Mutations in a minibinder designed against a Lentilactobacillus HicB-like antitoxin domain-containing protein

Target sequence: MKSDIVIYPVVLVEDGSHYFVEAPDFPNGFTQGDNMIDAIKMAMDLIGNLLQDKTNYPKPSEIGTISLKANEQVVYVSVDLTEFRMQHPEVTKIAVEIPAYLDQLAREHELNLSQVTTSVLKTKFGC

Starting binder sequence: MEKDYSGWTKEELWEESKKLQKKIYAFSRLYRRYKREGNPGDEAIIEFIEQILKRLEKELEEVYKELKKRREENQ

Structure prediction before any mutation:
Amino acid sequence: MKSDIVIYPVVLVEDGSHYFVEAPDFPNGFTQGDNMIDAIKMAMDLIGNLLQDKTNYPKPSEIGTISLKANEQVVYVSVDLTEFRMQHPEVTKIAVEIPAYLDQLAREHELNLSQVTTSVLKTKFGC
Amino acid sequence: MEKDYSGWTKEELWEESKKLQKKIYAFSRLYRRYKREGNPGDEAIIEFIEQILKRLEKELEEVYKELKKRREENQ
């Protein structure tokens, strides 16, 4: 198991009871929250979604380089991308060859080969 | 209920931002699936998904811009 943990600063912009969230290291790095806790959770979700299919990550900004207005504060947000990817798996289609008698047995027993293959792979890799 | 967000309530704008973001994530996942699979004949649907994403991202930007405008007017 190899945890791929990233940490980024985000700016929380207070707007009544709601928060606007800016992630300065991402060009489309915006989200929102109904309260501060929700905003932090949404920031984690944002970063996970933006990096889910990436192998190269932006360098995090230094917190001291981020200019803040009076209604703004900065917090660090940590995301375990390994765990995020497991909870939001990308699906793909592959073509495989199996013996015909196994294909027929699977059909007769109403087995879903995608589910079986996924289960075996998860077991093999400890997912 | 106009596409012009200037007539929307603040609560409607916040709810719309959540809705748009969920759609953007959903279509982004679909886009990546089609791109990764590379099936012949999928080019048109990939372009269609790209257009949907651009529109949704623009709409979300407009919602955030309106919220920001109102926030600054109240400061």

Nothing was measured in the laboratory; all structures and effects on binding are computational predictions.

The first mutant carried aspartate in place of the binder's Glu37, which hydrogen-bonded to the backbone of target Lys93, and glycine in place of Leu67, which grazed target Asp15. Introducing these mutations sharply lowered predicted affinity. No reliable complex emerged. Aspartate may have fallen short of Lys93, or glycine may have loosened the second helix.

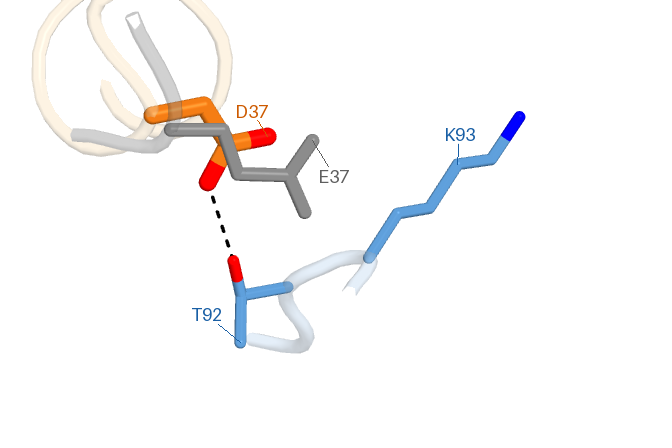
Aspartate in place of Glu37 near target Thr92 and Lys93, with the old side chain gray, the new one orange and the target blue. In every panel, a dashed line is a polar contact in that particular model; only those that persist from model to model count as bonds in the text.

Consider next valine in place of Arg29, asparagine in place of Glu57 and isoleucine in place of Arg71. Arg29 and Glu57 only brushed the target, whereas Arg71 lay against target Val13 and formed a salt bridge with Asp15. Predicted binding was far worse, and the binder's placement was uncertain. Losing the substantial Arg71 contacts was one plausible cause.

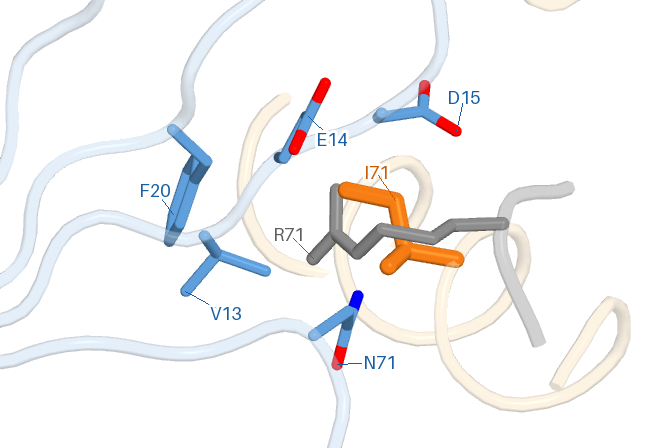
Isoleucine in place of Arg71 near target Val13, Asp15 and Phe20.

Another mutant had isoleucine in place of Arg33, which touched target Val91, and leucine in place of Tyr64, which covered the target's Phe20, Phe30 and Thr31 and hydrogen-bonded to Gln32. The predicted binding outlook was strongly negative. The binder found no dependable position, perhaps because leucine lacks a flat ring to lay across the target's phenylalanines.

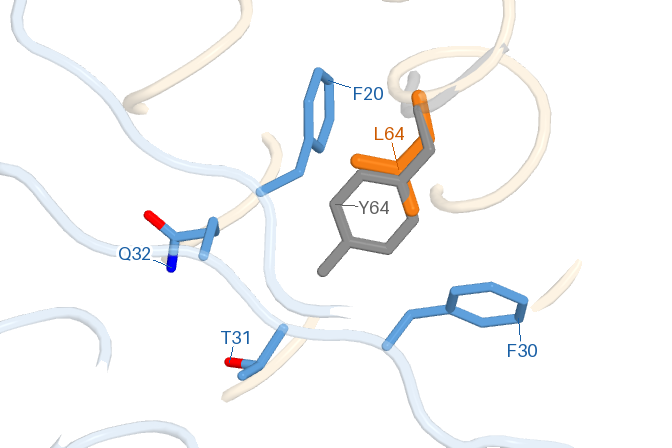
Leucine in place of Tyr64 near target Phe20, Phe30, Thr31 and Gln32.

The same two positions then received phenylalanine in place of both Arg33 and Tyr64. The predicted effect on binding was favorable, and this mutant replaced the starting binder as the best design so far. Phe64 kept the packing against target Phe20, Phe30 and Thr31 without the hydrogen bond, while Phe33 only skimmed Val91. The ring at position 64 apparently mattered more than its hydroxyl, although either mutation could have supplied the gain.

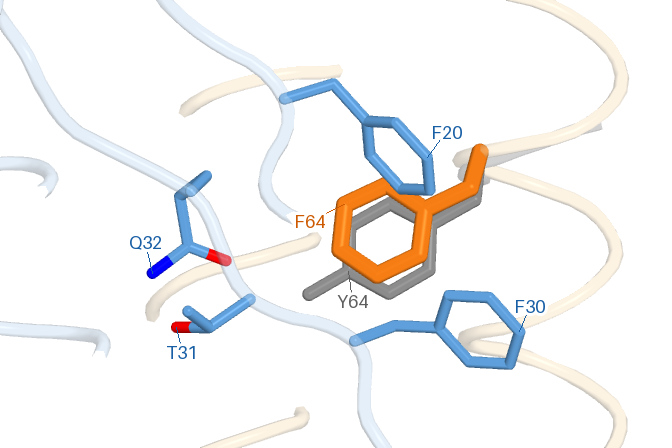
Phenylalanine in place of Tyr64 near target Phe20, Phe30, Thr31 and Gln32.

Next came leucine in place of Glu57, which lightly touched target Asn28, and tryptophan in place of Phe64 on the aromatic patch. With this pair, the binder ended up binding far worse in the prediction. Leu57 made no lasting contact, and Trp64 met the same target residues as phenylalanine. The larger ring may have fitted poorly, but the contacts did not explain the drop.

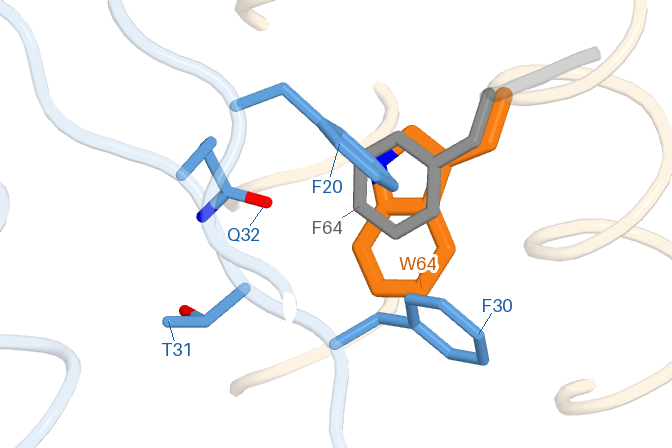
Tryptophan in place of Phe64 near target Phe20, Phe30 and Thr31.

One mutant combined histidine in place of Tyr25, which rested on target Asn49, with isoleucine in place of Arg71, the partner of target Val13 and Asp15. This greatly weakened modelled binding. The binder shifted: His25 reached the target's Met42 and Asp45, and Ile71 met Asp15 and Phe20. Despite new hydrogen bonds, the binder's Arg32 and Arg36 lost their salt bridges to target Glu90, which probably contributed.

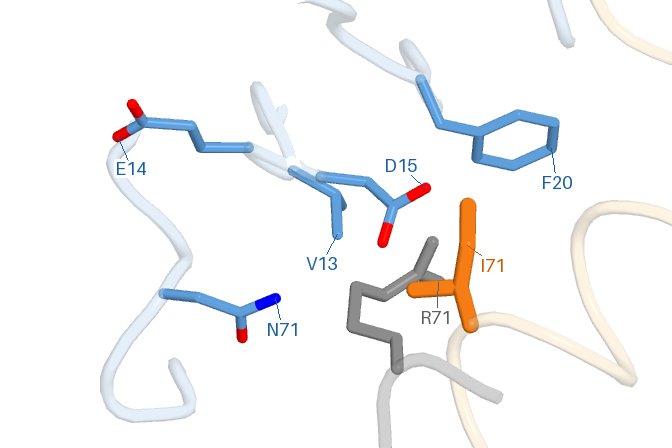
Isoleucine in place of Arg71 near target Val13, Glu14, Asp15 and Phe20.

Along the first helix came leucine in place of Arg32, methionine in place of Phe33 and alanine in place of Glu37. Arg32 had contacted target Asp53 and paired with Glu90; the others grazed target residues 91 to 93. Introducing the three lowered predicted affinity substantially. Leu32 merely brushed target Gln52, Met33 and Ala37 held no contact, and the displaced binder lost hydrogen bonds to target Phe30 and Gln32. Removing a positive charge beside acidic residues likely loosened this end.

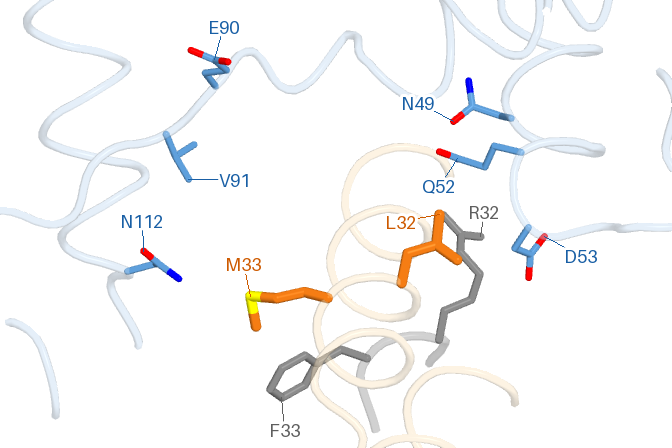
Leucine in place of Arg32 and methionine in place of Phe33 near target Gln52, Asp53, Glu90 and Val91.

Consider arginine in place of Lys10, aspartate in place of Arg32 and lysine in place of Arg71. Lys10 and Arg71 both formed salt bridges with target Asp15, and Arg32 with target Glu90. Binding was expected to worsen greatly. In a shifted complex, Arg10 kept its salt bridge, while Lys71 lost its own and bonded to the backbone of target Glu14. Asp32 sat close to target Asp53, making repulsion between like charges a likely contributor.

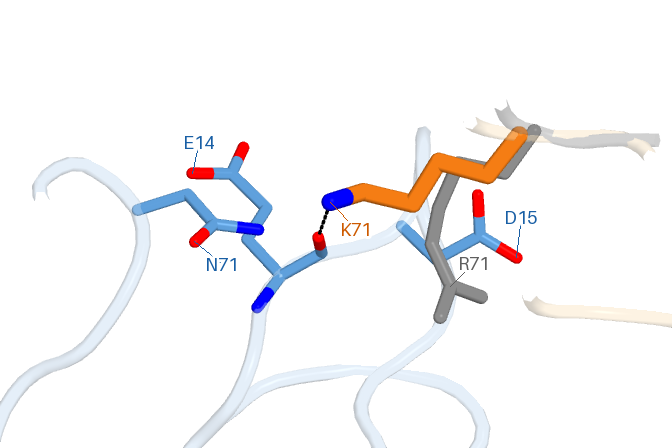
Lysine in place of Arg71 near target Glu14, Asp15 and Asn71, with the old binder laid onto the new pose.

The next mutant had arginine in place of Trp14, aspartate in place of Glu57 and methionine in place of Phe64. Trp14 spanned the target's Asp15, His18, Tyr19, Phe20 and Gln32, Glu57 lay near target Asn28, and Phe64 covered the aromatic patch. The computed outlook was very poor. No trustworthy complex formed, plausibly because two broad rings had given way to flexible chains.

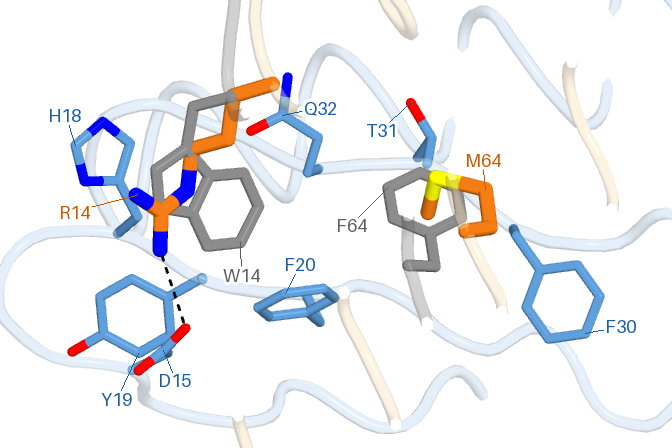
Arginine in place of Trp14 and methionine in place of Phe64 near target Asp15, His18, Phe20, Phe30 and Gln32.

Arginine in place of Ser17, which hydrogen-bonded to target Gln32, was paired with tyrosine in place of Leu67, at the fringe of target Asp15. The predicted effect was highly unfavorable. The binder's position was unresolved; either larger side chain could have crowded the interface.

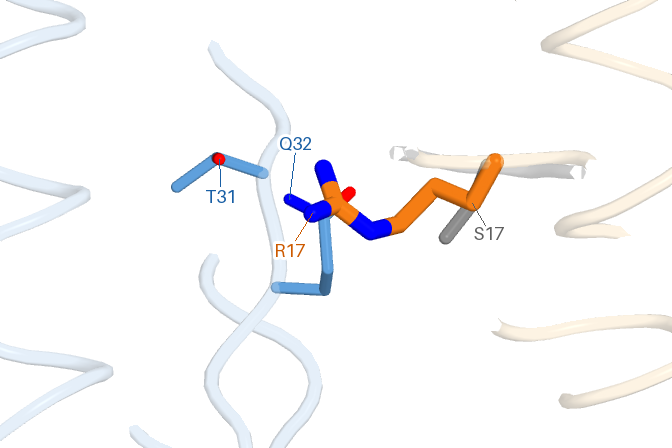
Arginine in place of Ser17 near target Thr31 and Gln32, with the mutant laid onto the earlier design's pose.

As for leucine in place of Tyr25, which leaned on target Asn49, and isoleucine in place of Glu57, beside target Asn28, the binder was predicted to bind far worse. It could not be placed reliably. Purely hydrophobic side chains may have been poor partners for these polar amides.

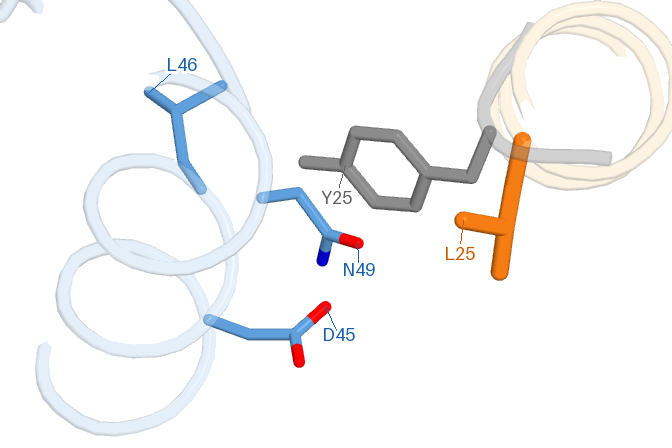
Leucine in place of Tyr25 near target Asp45, Leu46 and Asn49.

Another mutant carried isoleucine in place of Phe33, which skimmed target Val91, and lysine in place of Arg36, which paired with target Glu90 and hydrogen-bonded to the Val91 backbone. This weakened predicted binding, though less severely than the earlier losses. Ile33 packed against Val91, and Lys36 kept the salt bridge but not the backbone bond. Arginine's branched tip may be better at engaging both partners.

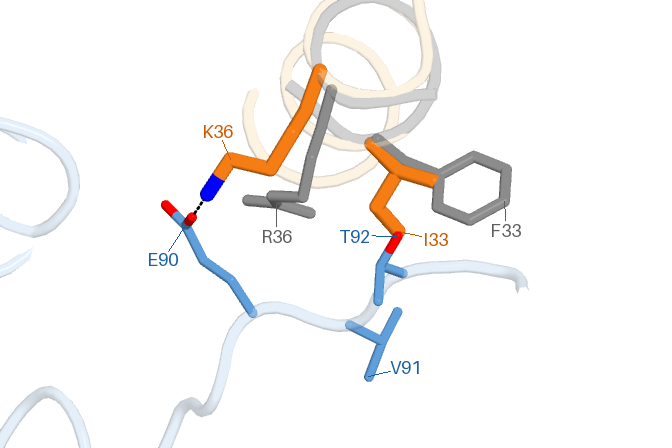
Lysine in place of Arg36 and isoleucine in place of Phe33 near target Glu90, Val91 and Thr92.

Next came valine in place of Arg29, isoleucine in place of Arg36 and tyrosine in place of Arg71. In the best design so far, these arginines bonded to the target's Asn49, Glu90 and Asp15, respectively. Introducing the mutations lowered expected affinity steeply. No convincing arrangement remained, probably because positive charges facing acidic residues were removed at both ends of the interface.

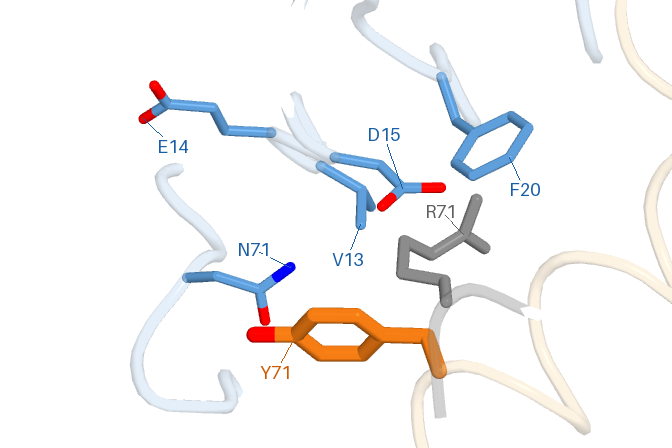
Tyrosine in place of Arg71 near target Val13, Asp15 and Phe20.

Consider aspartate in place of Tyr25, histidine in place of Phe64 and asparagine in place of Gln75. Tyr25 rested on target Asn49, Phe64 on the aromatic patch, and Gln75 grazed target Asn71. Predicted binding worsened greatly, and the complex was poorly defined. Aspartate may have been repelled by nearby target Asp45, and histidine may have been too polar for the patch.

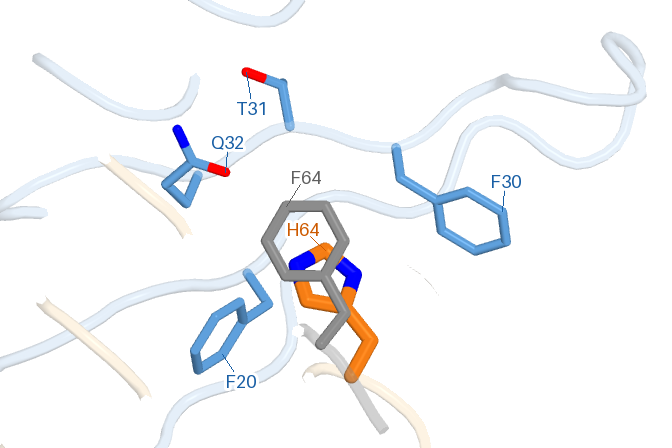
Histidine in place of Phe64 near target Phe20, Phe30 and Thr31.

For asparagine in place of Glu57, at the edge of target Asn28, with alanine in place of Phe64, over target Phe20, Phe30 and Thr31, the predicted outlook was strongly negative. Asn57 still grazed Asn28, but Ala64 reached only Phe30. Contacts gained elsewhere did not compensate, which suggested that the lost ring was the larger problem.

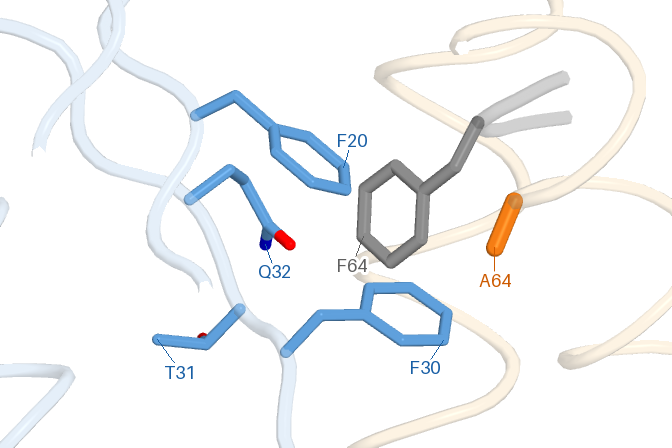
Alanine in place of Phe64 near target Phe20, Phe30 and Thr31.

Another mutant had tyrosine in place of Trp14, glycine in place of Ser17 and histidine in place of Leu60. Trp14 covered the target around His18 and Phe20, Ser17 bonded to target Gln32, and Leu60 had no consistent partner. The predicted effect was favorable, and this became the best design so far. Tyr14 hydrogen-bonded to the target's Asp15 and Gln32, Gly17 just brushed Gln32, and His60 bonded to Asn28 while packing against Phe30. The binder's Leu67 reached target Phe20, although its Arg71 let go of Asp15. Rings able to both pack and hydrogen-bond probably suited these partly polar sites, but no mutation was tested alone.

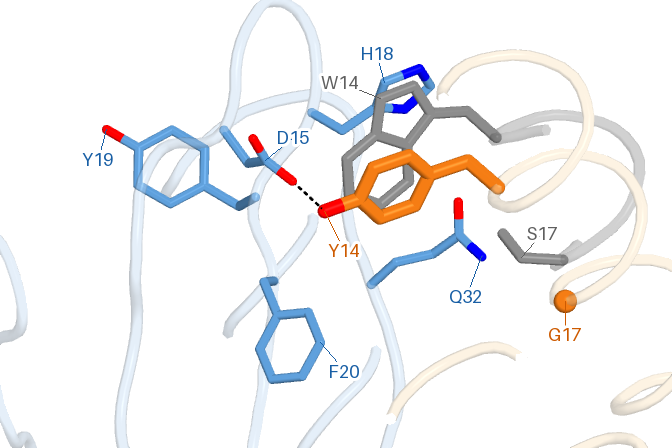
Tyrosine in place of Trp14 and glycine in place of Ser17 near target Asp15, His18, Phe20 and Gln32.

As for serine in place of Lys22, which had no regular target contact, and tyrosine in place of Glu61, which touched and hydrogen-bonded to target Asn28, the binder was predicted to bind about as well as before. Ser22 stayed clear of the target, while Tyr61 packed against Asn28 and Phe30 without the hydrogen bond, perhaps an even trade. Neither mutation was kept.

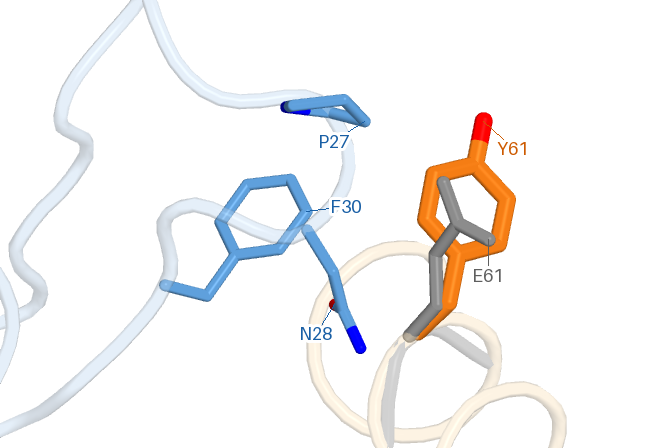
Tyrosine in place of Glu61 near target Pro27, Asn28 and Phe30.

The best design overall carried Tyr14, Gly17, Phe33, His60 and Phe64. It had a confidently modelled interface and was predicted to bind far better than the starting binder.

Final binder sequence: MEKDYSGWTKEELYEEGKKLQKKIYAFSRLYRFYKREGNPGDEAIIEFIEQILKRLEKEHEEVFKELKKRREENQ

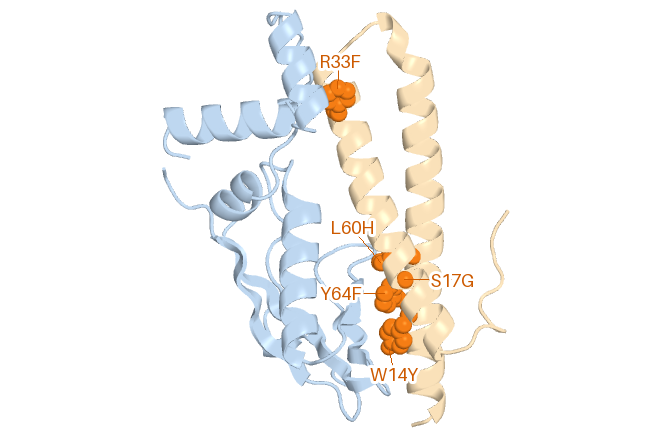
The final complex, with the target pale blue, the binder pale orange and side chains differing from the start shown as orange spheres.

Although mutations were always combined, the predictions favored a consistent set of features. The target's Phe20, Phe30 and Thr31 were best covered by phenylalanine at binder position 64; mutants with smaller, non-aromatic or bulkier residues there fared poorly. Around this patch, the favored binder had polar rings at positions 14 and 60, facing target Asp15, Gln32 and Asn28, a small residue at 17, and Gln21 bonding to target Phe30 and Thr31. It also had Tyr25 against target Asn49 and Phe33 against target residues 91 to 93.

The predictions also favored positive charge opposite the target's acidic residues: Lys10 for Asp15, Lys18 for Asp34, Lys68 for Glu22, Arg32 and Arg36 for Glu90, and Arg71, ultimately paired with target Glu72. They argued against acidic residues at binder positions 25 and 32, bulk at 17, removing the ring at 14 or 64, and replacing the salt-bridging arginines, even with lysine.